# Design review: a minibinder for a Swt1-like HEPN domain protein

The target is a Swt1-like HEPN domain-containing protein from an unclassified Cenarchaeum, or possibly one domain of it: MASTRSGAPNRTDVTPSDSDVLDIFEKLFRDFIVKRLSAIPDWEKRYLPPEIQESSKARHAQEKKMADVLNKPDYTILEYINFDAYCKIITRRDTWSEHFESIFQIKNVFTYKMDVIQSLRNDIRHGRRLNHVNRLRLRLHCYDLISQIYEHQRPNFRRRALEKKLGLVPPQ

The starting binder has 65 residues: SDLEEELRFLGALRRLAVWQARAVAEHQARRAGLSDEEAERHLERFVEKVNDPFDEIEAEMRAAR

Predicted complex (target, then binder):
Amino acid sequence: MASTRSGAPNRTDVTPSDSDVLDIFEKLFRDFIVKRLSAIPDWEKRYLPPEIQESSKARHAQEKKMADVLNKPDYTILEYINFDAYCKIITRRDTWSEHFESIFQIKNVFTYKMDVIQSLRNDIRHGRRLNHVNRLRLRLHCYDLISQIYEHQRPNFRRRALEKKLGLVPPQ
Amino acid sequence: SDLEEELRFLGALRRLAVWQARAVAEHQARRAGLSDEEAERHLERFVEKVNDPFDEIEAEMRAAR
């Protein structure tokens, strides 16, 4: 079990890897998307594209063949959706307008940020190092998307006011 | 909702904010041609500014219980 002493990042003592940034982003993003979609009656039939339904069911069925041998829990179909499929799910016409536009606001901007993250994720997962600008892009876009989610969940959180307070303008 | 869940989300958001701010501060230090020592002090001070608002938000959430 992880230690309780210093599990949270402190202000100065850890330089995160690009994988660390992705891991936190993917977990928060997936948890939110799963939570939001699962609350909708019949969401799978209404919002999940047929090809994603088929691929997710195929992965689930394949794992079920080994489930008794490996003593695995029976995970929901949501656990078998690949990360790149989430952008496709979110940006489909009715899904976007009904459930995600209020959070991310501009579809093309959201799609651009997700495309950048996906491209950099592919590099990171293949063991490639990011150059300095792309390391900044990864961190900025991951922060932006998660802060939009948080702002939606906590209406008094003023993301832009927080960023100004954080001193993201160069010091004088 | 559950205070502990909210604090976990806030903590994860803080980590993303701190890491993003470090990348910005490093970029600034590089452009300014700071020595390694100057760059480290710049990063540390910048990160401290980032953590202060999160400390305030966390305190408010705990006090609201």

The site is mostly helical. Target residues Ile24, Leu28, Tyr143, Ile146 and Tyr150 form a largely nonpolar surface that continues past Arg139 and Leu140 toward His132. The binder lays its first helix along this surface, while its second helix meets a patch formed by target Phe157, Leu162 and Leu166.

All structures and binding outcomes here are computational predictions, and none has been measured. Each mutant is built on the running best and compared with it, and its substitutions carry forward only if it ranks higher. Substitutions always refer to the binder.

## The first helix and the surface around target Tyr143

Gln20Leu ranks far higher than the starting design and becomes the running best. Glutamine lies against target Arg139, Leu140 and Tyr143, and leucine keeps these neighbours while also reaching Leu166. A hydrocarbon side chain probably suits this spot better than an amide, which is costly to bury without a hydrogen-bond partner. Farther along the helix, binder Glu6 gains a hydrogen bond to target Tyr150, and binder Phe9 reaches target Ile149.

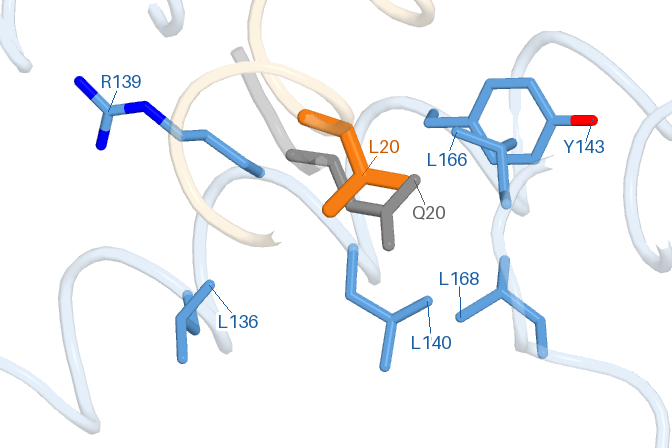
Gln20Leu is shown with the old side chain gray, the new one orange, and target residues including Arg139, Leu140, Tyr143 and Leu166 blue. The close-ups each come from a single predicted structure, whose polar contacts are dashed; only those that persist from model to model count as bonds in the text.

Leu20Val with Met61Trp ranks far lower. The shorter valine loses target Leu140 and Leu166, although it picks up Leu168. Tryptophan keeps methionine's contact with target Arg154 and adds a hydrogen bond to Tyr150. Poorer filling at position 20 is a plausible cause, but the effects of the two substitutions cannot be separated.

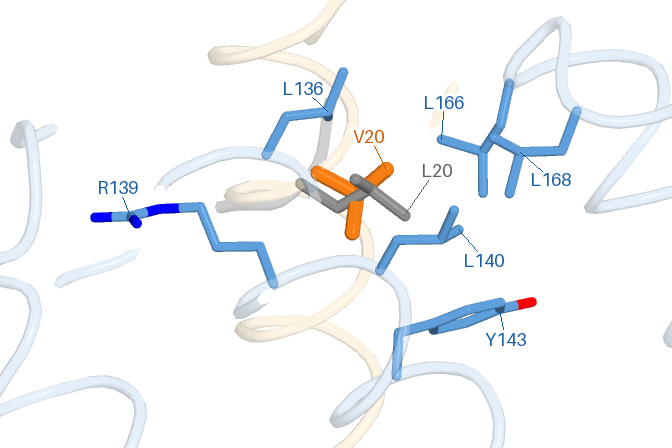
Leu20Val is shown among target Arg139, Leu140, Tyr143, Leu166 and Leu168.

The mutant carrying Glu6Met and Trp19Tyr also falls far below the running best. It yields no reliable model of the complex, so its contacts are unknown. Methionine cannot reproduce glutamate's salt bridge to target Arg154 or its hydrogen bond to Tyr150, and tyrosine is smaller than the tryptophan that covers target Pro16, Asp20, Val21 and Ile24. Either change could contribute.

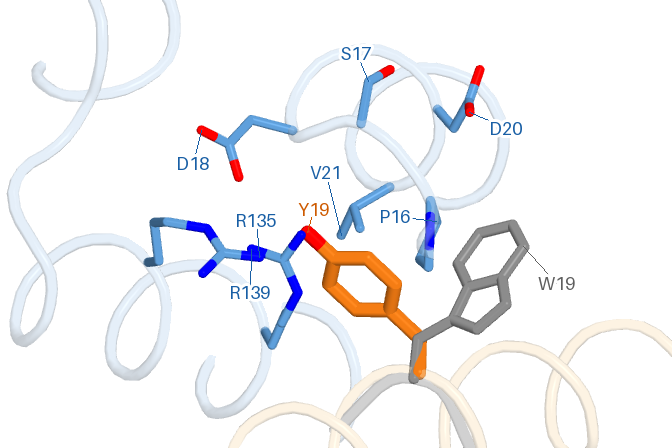
Trp19Tyr, superimposed on the earlier design's pose, appears near target Pro16, Asp20, Val21 and Arg139.

Pairing Phe9Gly with Trp19Tyr lowers the rank. Phenylalanine nestles among target Leu28, Ile146, Ile149 and Tyr150, whereas glycine only grazes Tyr150 and tends to destabilize helices. Tyrosine at position 19 loses target Asp20, and binder Glu6 lets go of target Tyr150. Removing the ring at position 9 looks costly, though its share is uncertain.

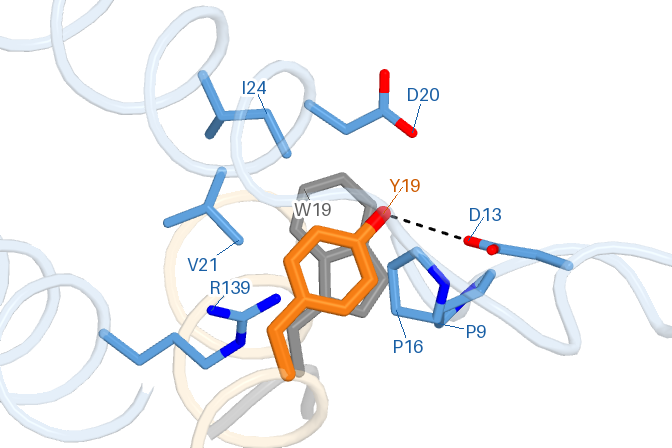
Trp19Tyr is drawn with target Pro16, Asp20, Val21 and Ile24.

Leu20Phe ranks about level with the running best, so leucine stays. The ring retains target Arg139, Leu140 and Leu166 and trades Tyr143 for Leu168, while binder Leu16 gains target Cys142. The position appears to accept a larger nonpolar side chain without benefiting from it.

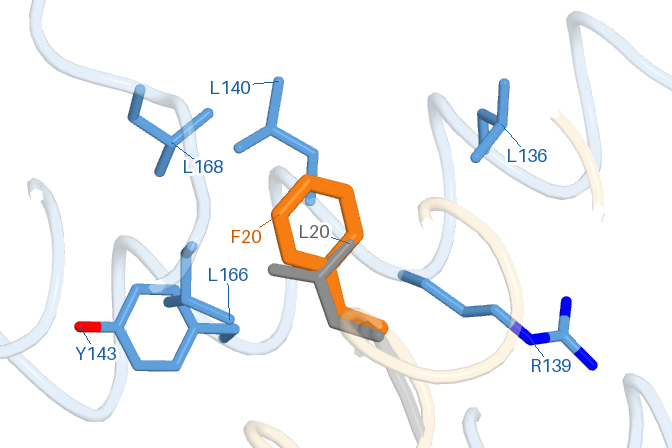
Leu20Phe appears beside target Arg139, Leu140, Tyr143, Leu166 and Leu168.

## The interface margin and the surface around target Tyr150

Leu43Ala leaves the rank essentially unchanged and is not kept. Neither side chain at this second-helix position makes a lasting contact with the target, which fits the lack of effect. Binder Ala23 loses its contact with target Leu136 at no evident cost.

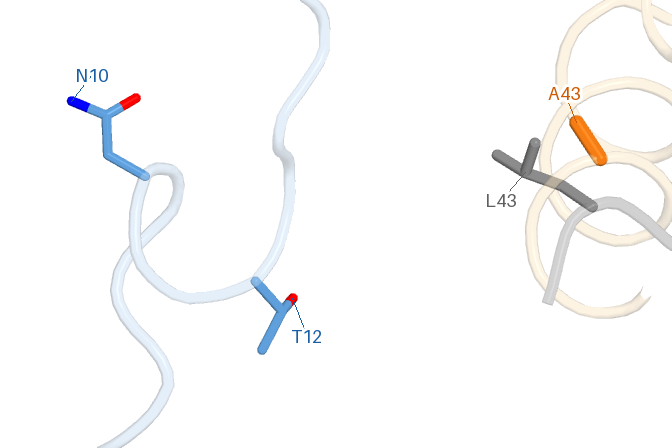
Leu43Ala is shown with target Asn10 and Thr12.

With Leu13Ile, the design ranks lower. Leucine sits centrally on the first helix's contact face, touching target Tyr143, Ile146, Ser147, Tyr150 and Phe157. Isoleucine retains only Ile146 and Tyr150, and binder Glu6 loses its hold on that tyrosine. Since the two side chains are isomers, shape is the likely explanation: isoleucine branches nearer the backbone and places its bulk differently.

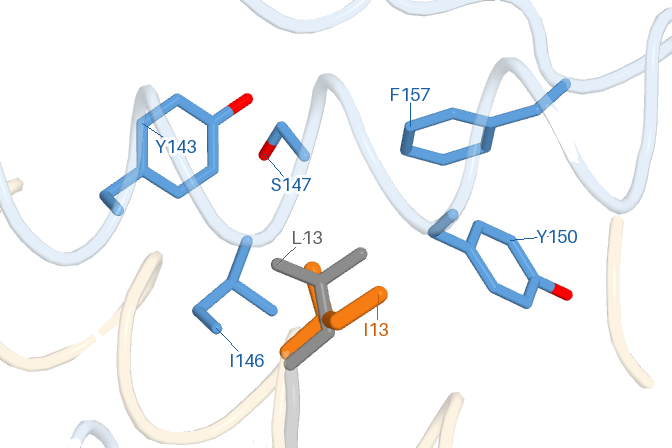
Leu13Ile is drawn among target Tyr143, Ile146, Ser147, Tyr150 and Phe157.

Glu5Phe ranks lower too. Near the start of the first helix, glutamate forms a salt bridge with target Lys35, which phenylalanine merely brushes. Binder Glu6 also loses its packing against target Tyr150. The mutant seems to give up a useful charge pair for a ring with little to bury itself against.

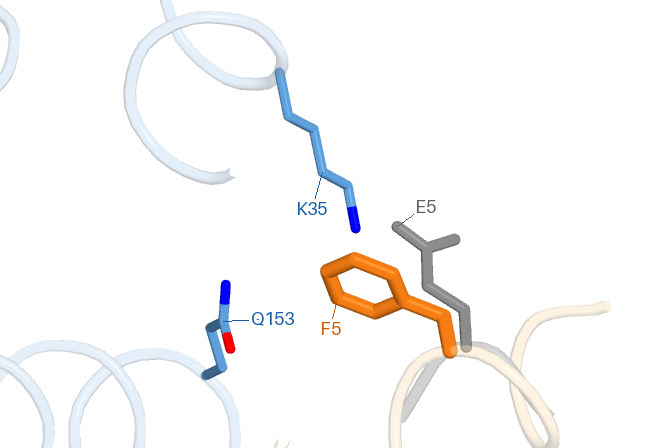
Glu5Phe appears with target Lys35 and Gln153.

## The contact face of the first helix

Together, Glu6Ala and Leu20Asp rank far lower. The binder cannot be placed on the target with confidence, so only the former contacts offer clues. Alanine lacks the carboxylate that engages target Tyr150 and Arg154, while aspartate would bring a charge next to target Leu140, Tyr143 and Leu166. Both changes are plausibly harmful, even with target Arg139 nearby.

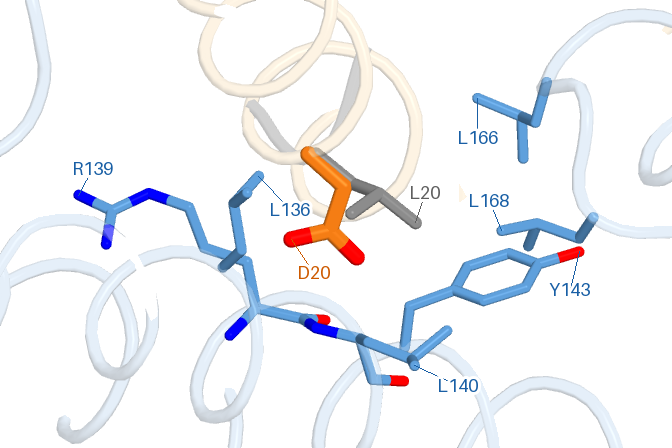
Leu20Asp is overlaid on the earlier design's pose, with target Arg139, Leu140, Tyr143 and Leu166.

Trp19Phe with Leu43Val ranks higher, and both join Leu20 in the running best. Phenylalanine keeps tryptophan's contacts with target Pro16, Asp20, Val21 and Ile24 and adds Arg139, whose long, positively charged side chain can lie favorably against an aromatic ring. Position 43 still has no persistent target partner. That points toward position 19 as the source of the gain, although neither substitution is tested alone.

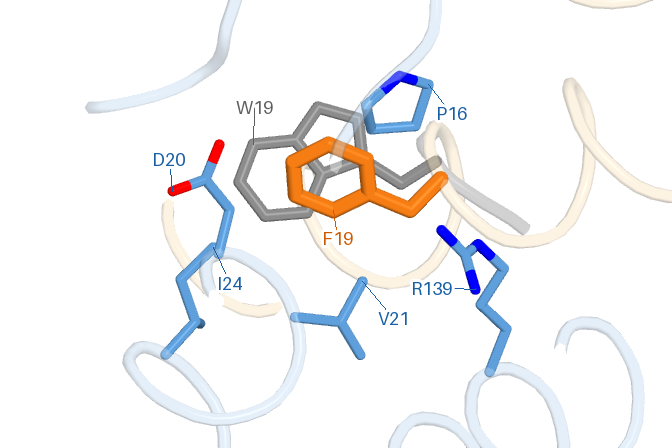
Trp19Phe is shown among target Pro16, Asp20, Val21, Ile24 and Arg139.

Against this new running best, Phe9His ranks lower. Histidine still meets target Tyr150 but loses Leu28, Ile146 and Ile149. A ring alone is apparently not enough here, and the smaller, more polar imidazole probably matches these aliphatic side chains less well than phenylalanine does.

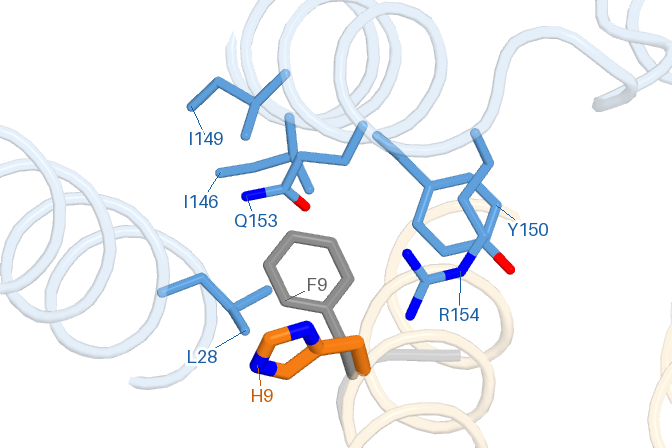
Phe9His is drawn with target Leu28, Ile146, Ile149 and Tyr150.

Combining Phe9Arg with Arg30Glu sends the rank far lower. Like histidine, arginine at position 9 retains only target Tyr150 from the nonpolar cluster, and it also brings a positive charge close to target Lys35. At position 30, glutamate keeps a hydrogen bond to target His132 but no longer rests against it. Lost burial and charge repulsion at position 9 could explain much of the drop, though position 30 may contribute.

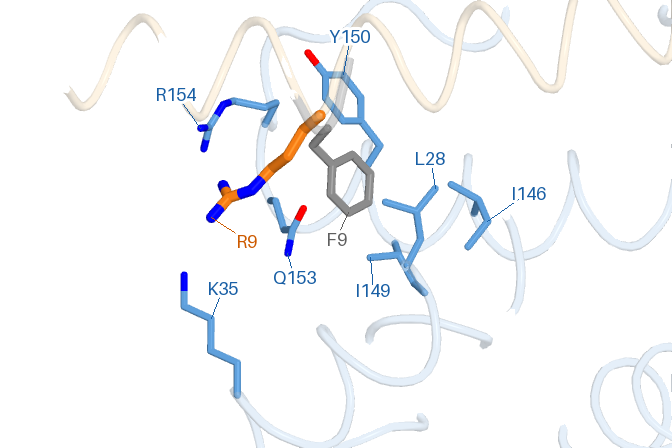
Phe9Arg appears beside target Leu28, Lys35, Ile146, Ile149 and Tyr150.

Ala12Trp plus Glu58Lys ranks far lower as well, and no dependable bound arrangement emerges. In the running best, the small Ala12 sits against target Leu28, while binder Glu58 has no steady partner on the target. Tryptophan may simply be too large for the space, but an effect of the charge reversal cannot be excluded.

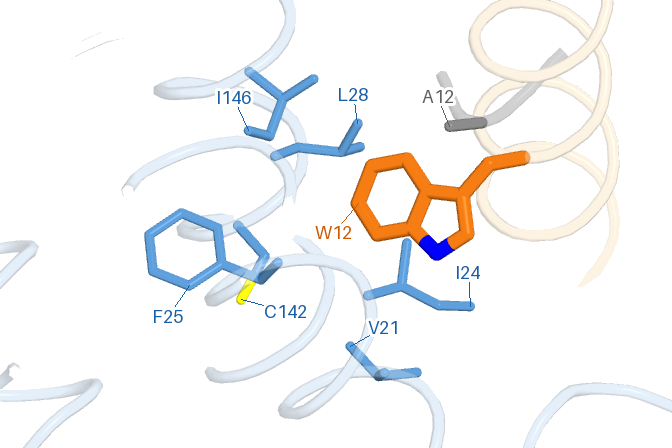
Ala12Trp is shown with target Ile24, Phe25, Leu28 and Ile146.

## The second helix, the patch around target Leu162 and the periphery

Glu44Ser makes no appreciable difference to the rank and is not carried forward. Glutamate only skims target Thr12, and serine makes no consistent contact, so this peripheral interaction seems to count for little.

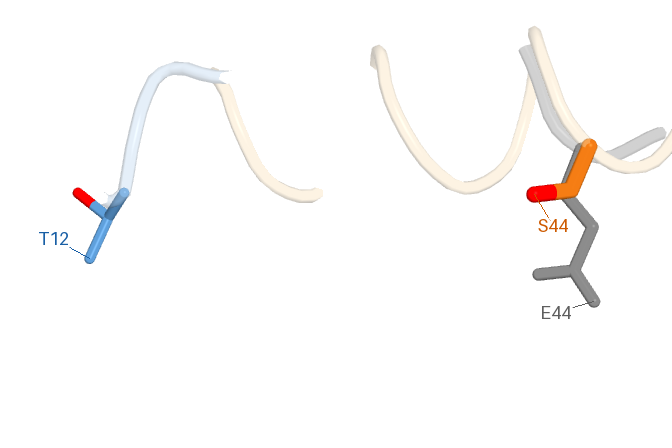
Glu44Ser is drawn near target Thr12.

Ala17Met ranks below the running best. From the first helix, alanine touches target Tyr143, and methionine keeps that contact while extending to Leu166 and Leu168. Meanwhile, binder Pro53 loses target Lys165. The added contacts do not explain the decline, though the longer side chain may crowd the place where the second helix settles.

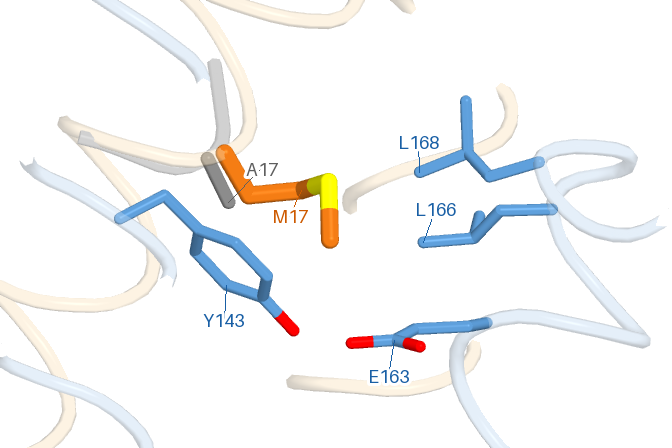
Ala17Met appears with target Tyr143, Glu163, Leu166 and Leu168.

The mutant with Pro53Phe and Glu60Gln ranks higher and takes over as the running best. Proline touches target Leu162 and Lys165, whereas phenylalanine also spreads across Phe157, Arg158 and Ala161. Position 60 goes from no stable contact to a glancing one with target Arg158. Broader coverage by the ring is the likelier benefit, and replacing proline may also ease the helix, but the pair leaves the credit unresolved.

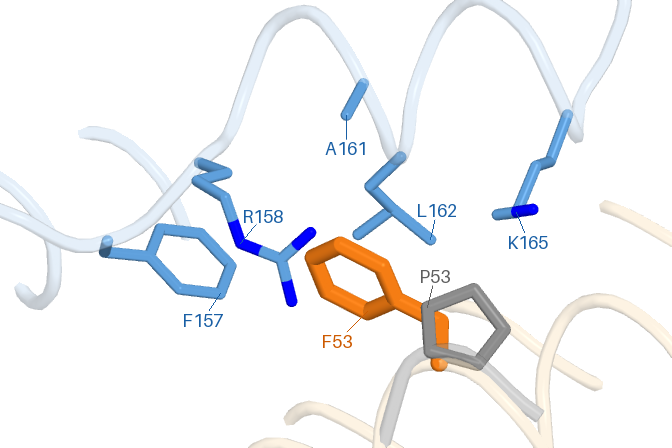
Pro53Phe is shown among target Phe157, Arg158, Ala161, Leu162 and Lys165.

Introducing His27Ala and Phe54Ile lowers the rank. Alanine gives up a faint contact with target His132, while isoleucine still meets target Leu162, as phenylalanine does. Elsewhere, binder Phe53 loses target Phe157 and binder Glu6 loses target Tyr150, although binder Val50 gains target Lys165. These scattered changes suggest a shift in how the binder sits, which either substitution could cause.

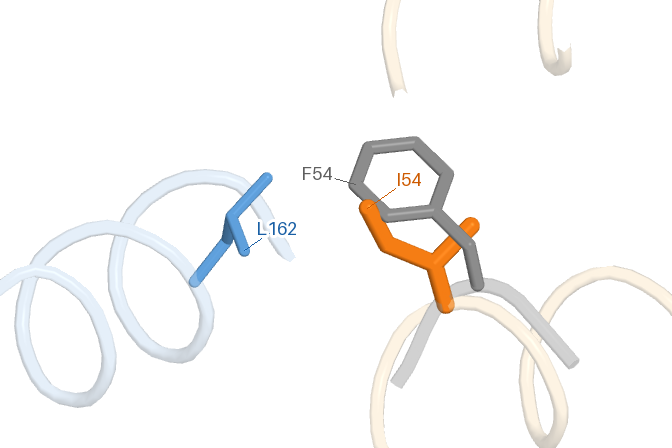
Phe54Ile is drawn beside target Leu162.

Ser1Asp with Glu40Ser ranks about the same, leaving the running best unchanged. Position 1 is at the binder's amino terminus and position 40 is in its second helix. Neither engages the target steadily before or after substitution, consistent with the flat result.

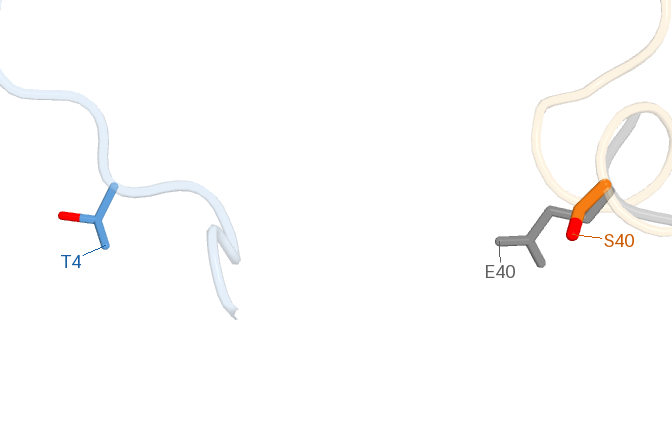
Glu40Ser appears with target Thr4.

Val50Phe ranks lower. Valine rests on target Leu166, and phenylalanine reaches Leu162 and Lys165 as well. Binder Leu20 gains contact with target Leu166, but binder Phe46 loses it. Packing is also lost at both ends of the first helix, between binder Glu6 and target Tyr150 and between binder Arg30 and target His132. The larger ring may win its local contacts at the expense of the overall fit.

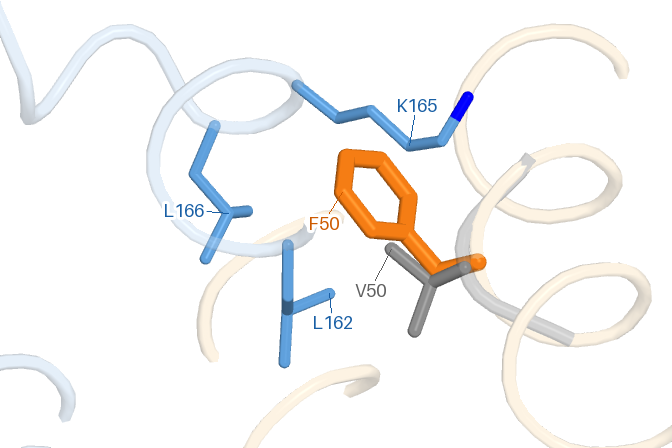
Val50Phe is shown with target Leu162, Lys165 and Leu166.

## The whole interface

The best design overall carries Trp19Phe, Gln20Leu, Leu43Val, Pro53Phe and Glu60Gln. It ranks far higher than the starting binder, and its interface is predicted with confidence.

Its sequence is: SDLEEELRFLGALRRLAVFLARAVAEHQARRAGLSDEEAERHVERFVEKVNDFFDEIEAQMRAAR

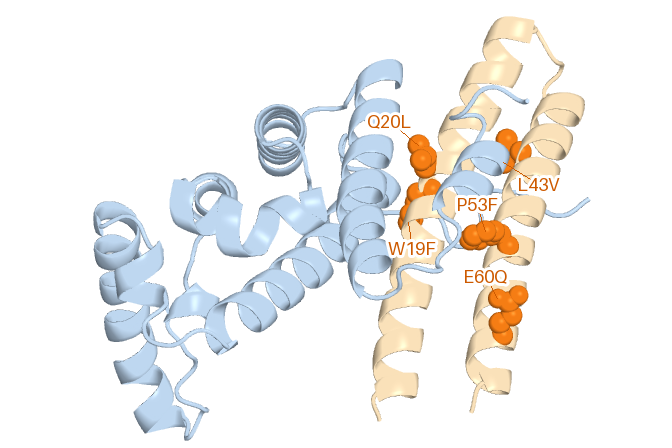
The final complex has the target in pale blue and the binder in pale orange, with side chains that differ from the start as orange spheres.

The predictions favor a nonpolar stripe along the binder's first helix. Position 20 does best with leucine or phenylalanine against target Arg139 and Leu140. Position 9 favors phenylalanine for the cluster around target Leu28 and Ile146, and position 13 favors leucine over isoleucine. Binder Leu10 and Leu16 complete the stripe, though neither is varied. Phenylalanine is also favored at position 19 and, on the second helix, at position 53, with the caution that each arrives alongside another substitution.

At the edge of the stripe, the models favor glutamate at binder position 5 for target Lys35, and probably at position 6 for target Tyr150 and Arg154. Binder positions 1, 40, 43 and 44 tolerate the changes tried.

The predictions argue against polar or charged side chains at binder positions 9 and 20, and against extra bulk at Ala17, Val50 and probably Ala12. Keeping those three small appears to let both helices sit against the target, whereas a larger side chain can add contacts and still weaken predicted binding.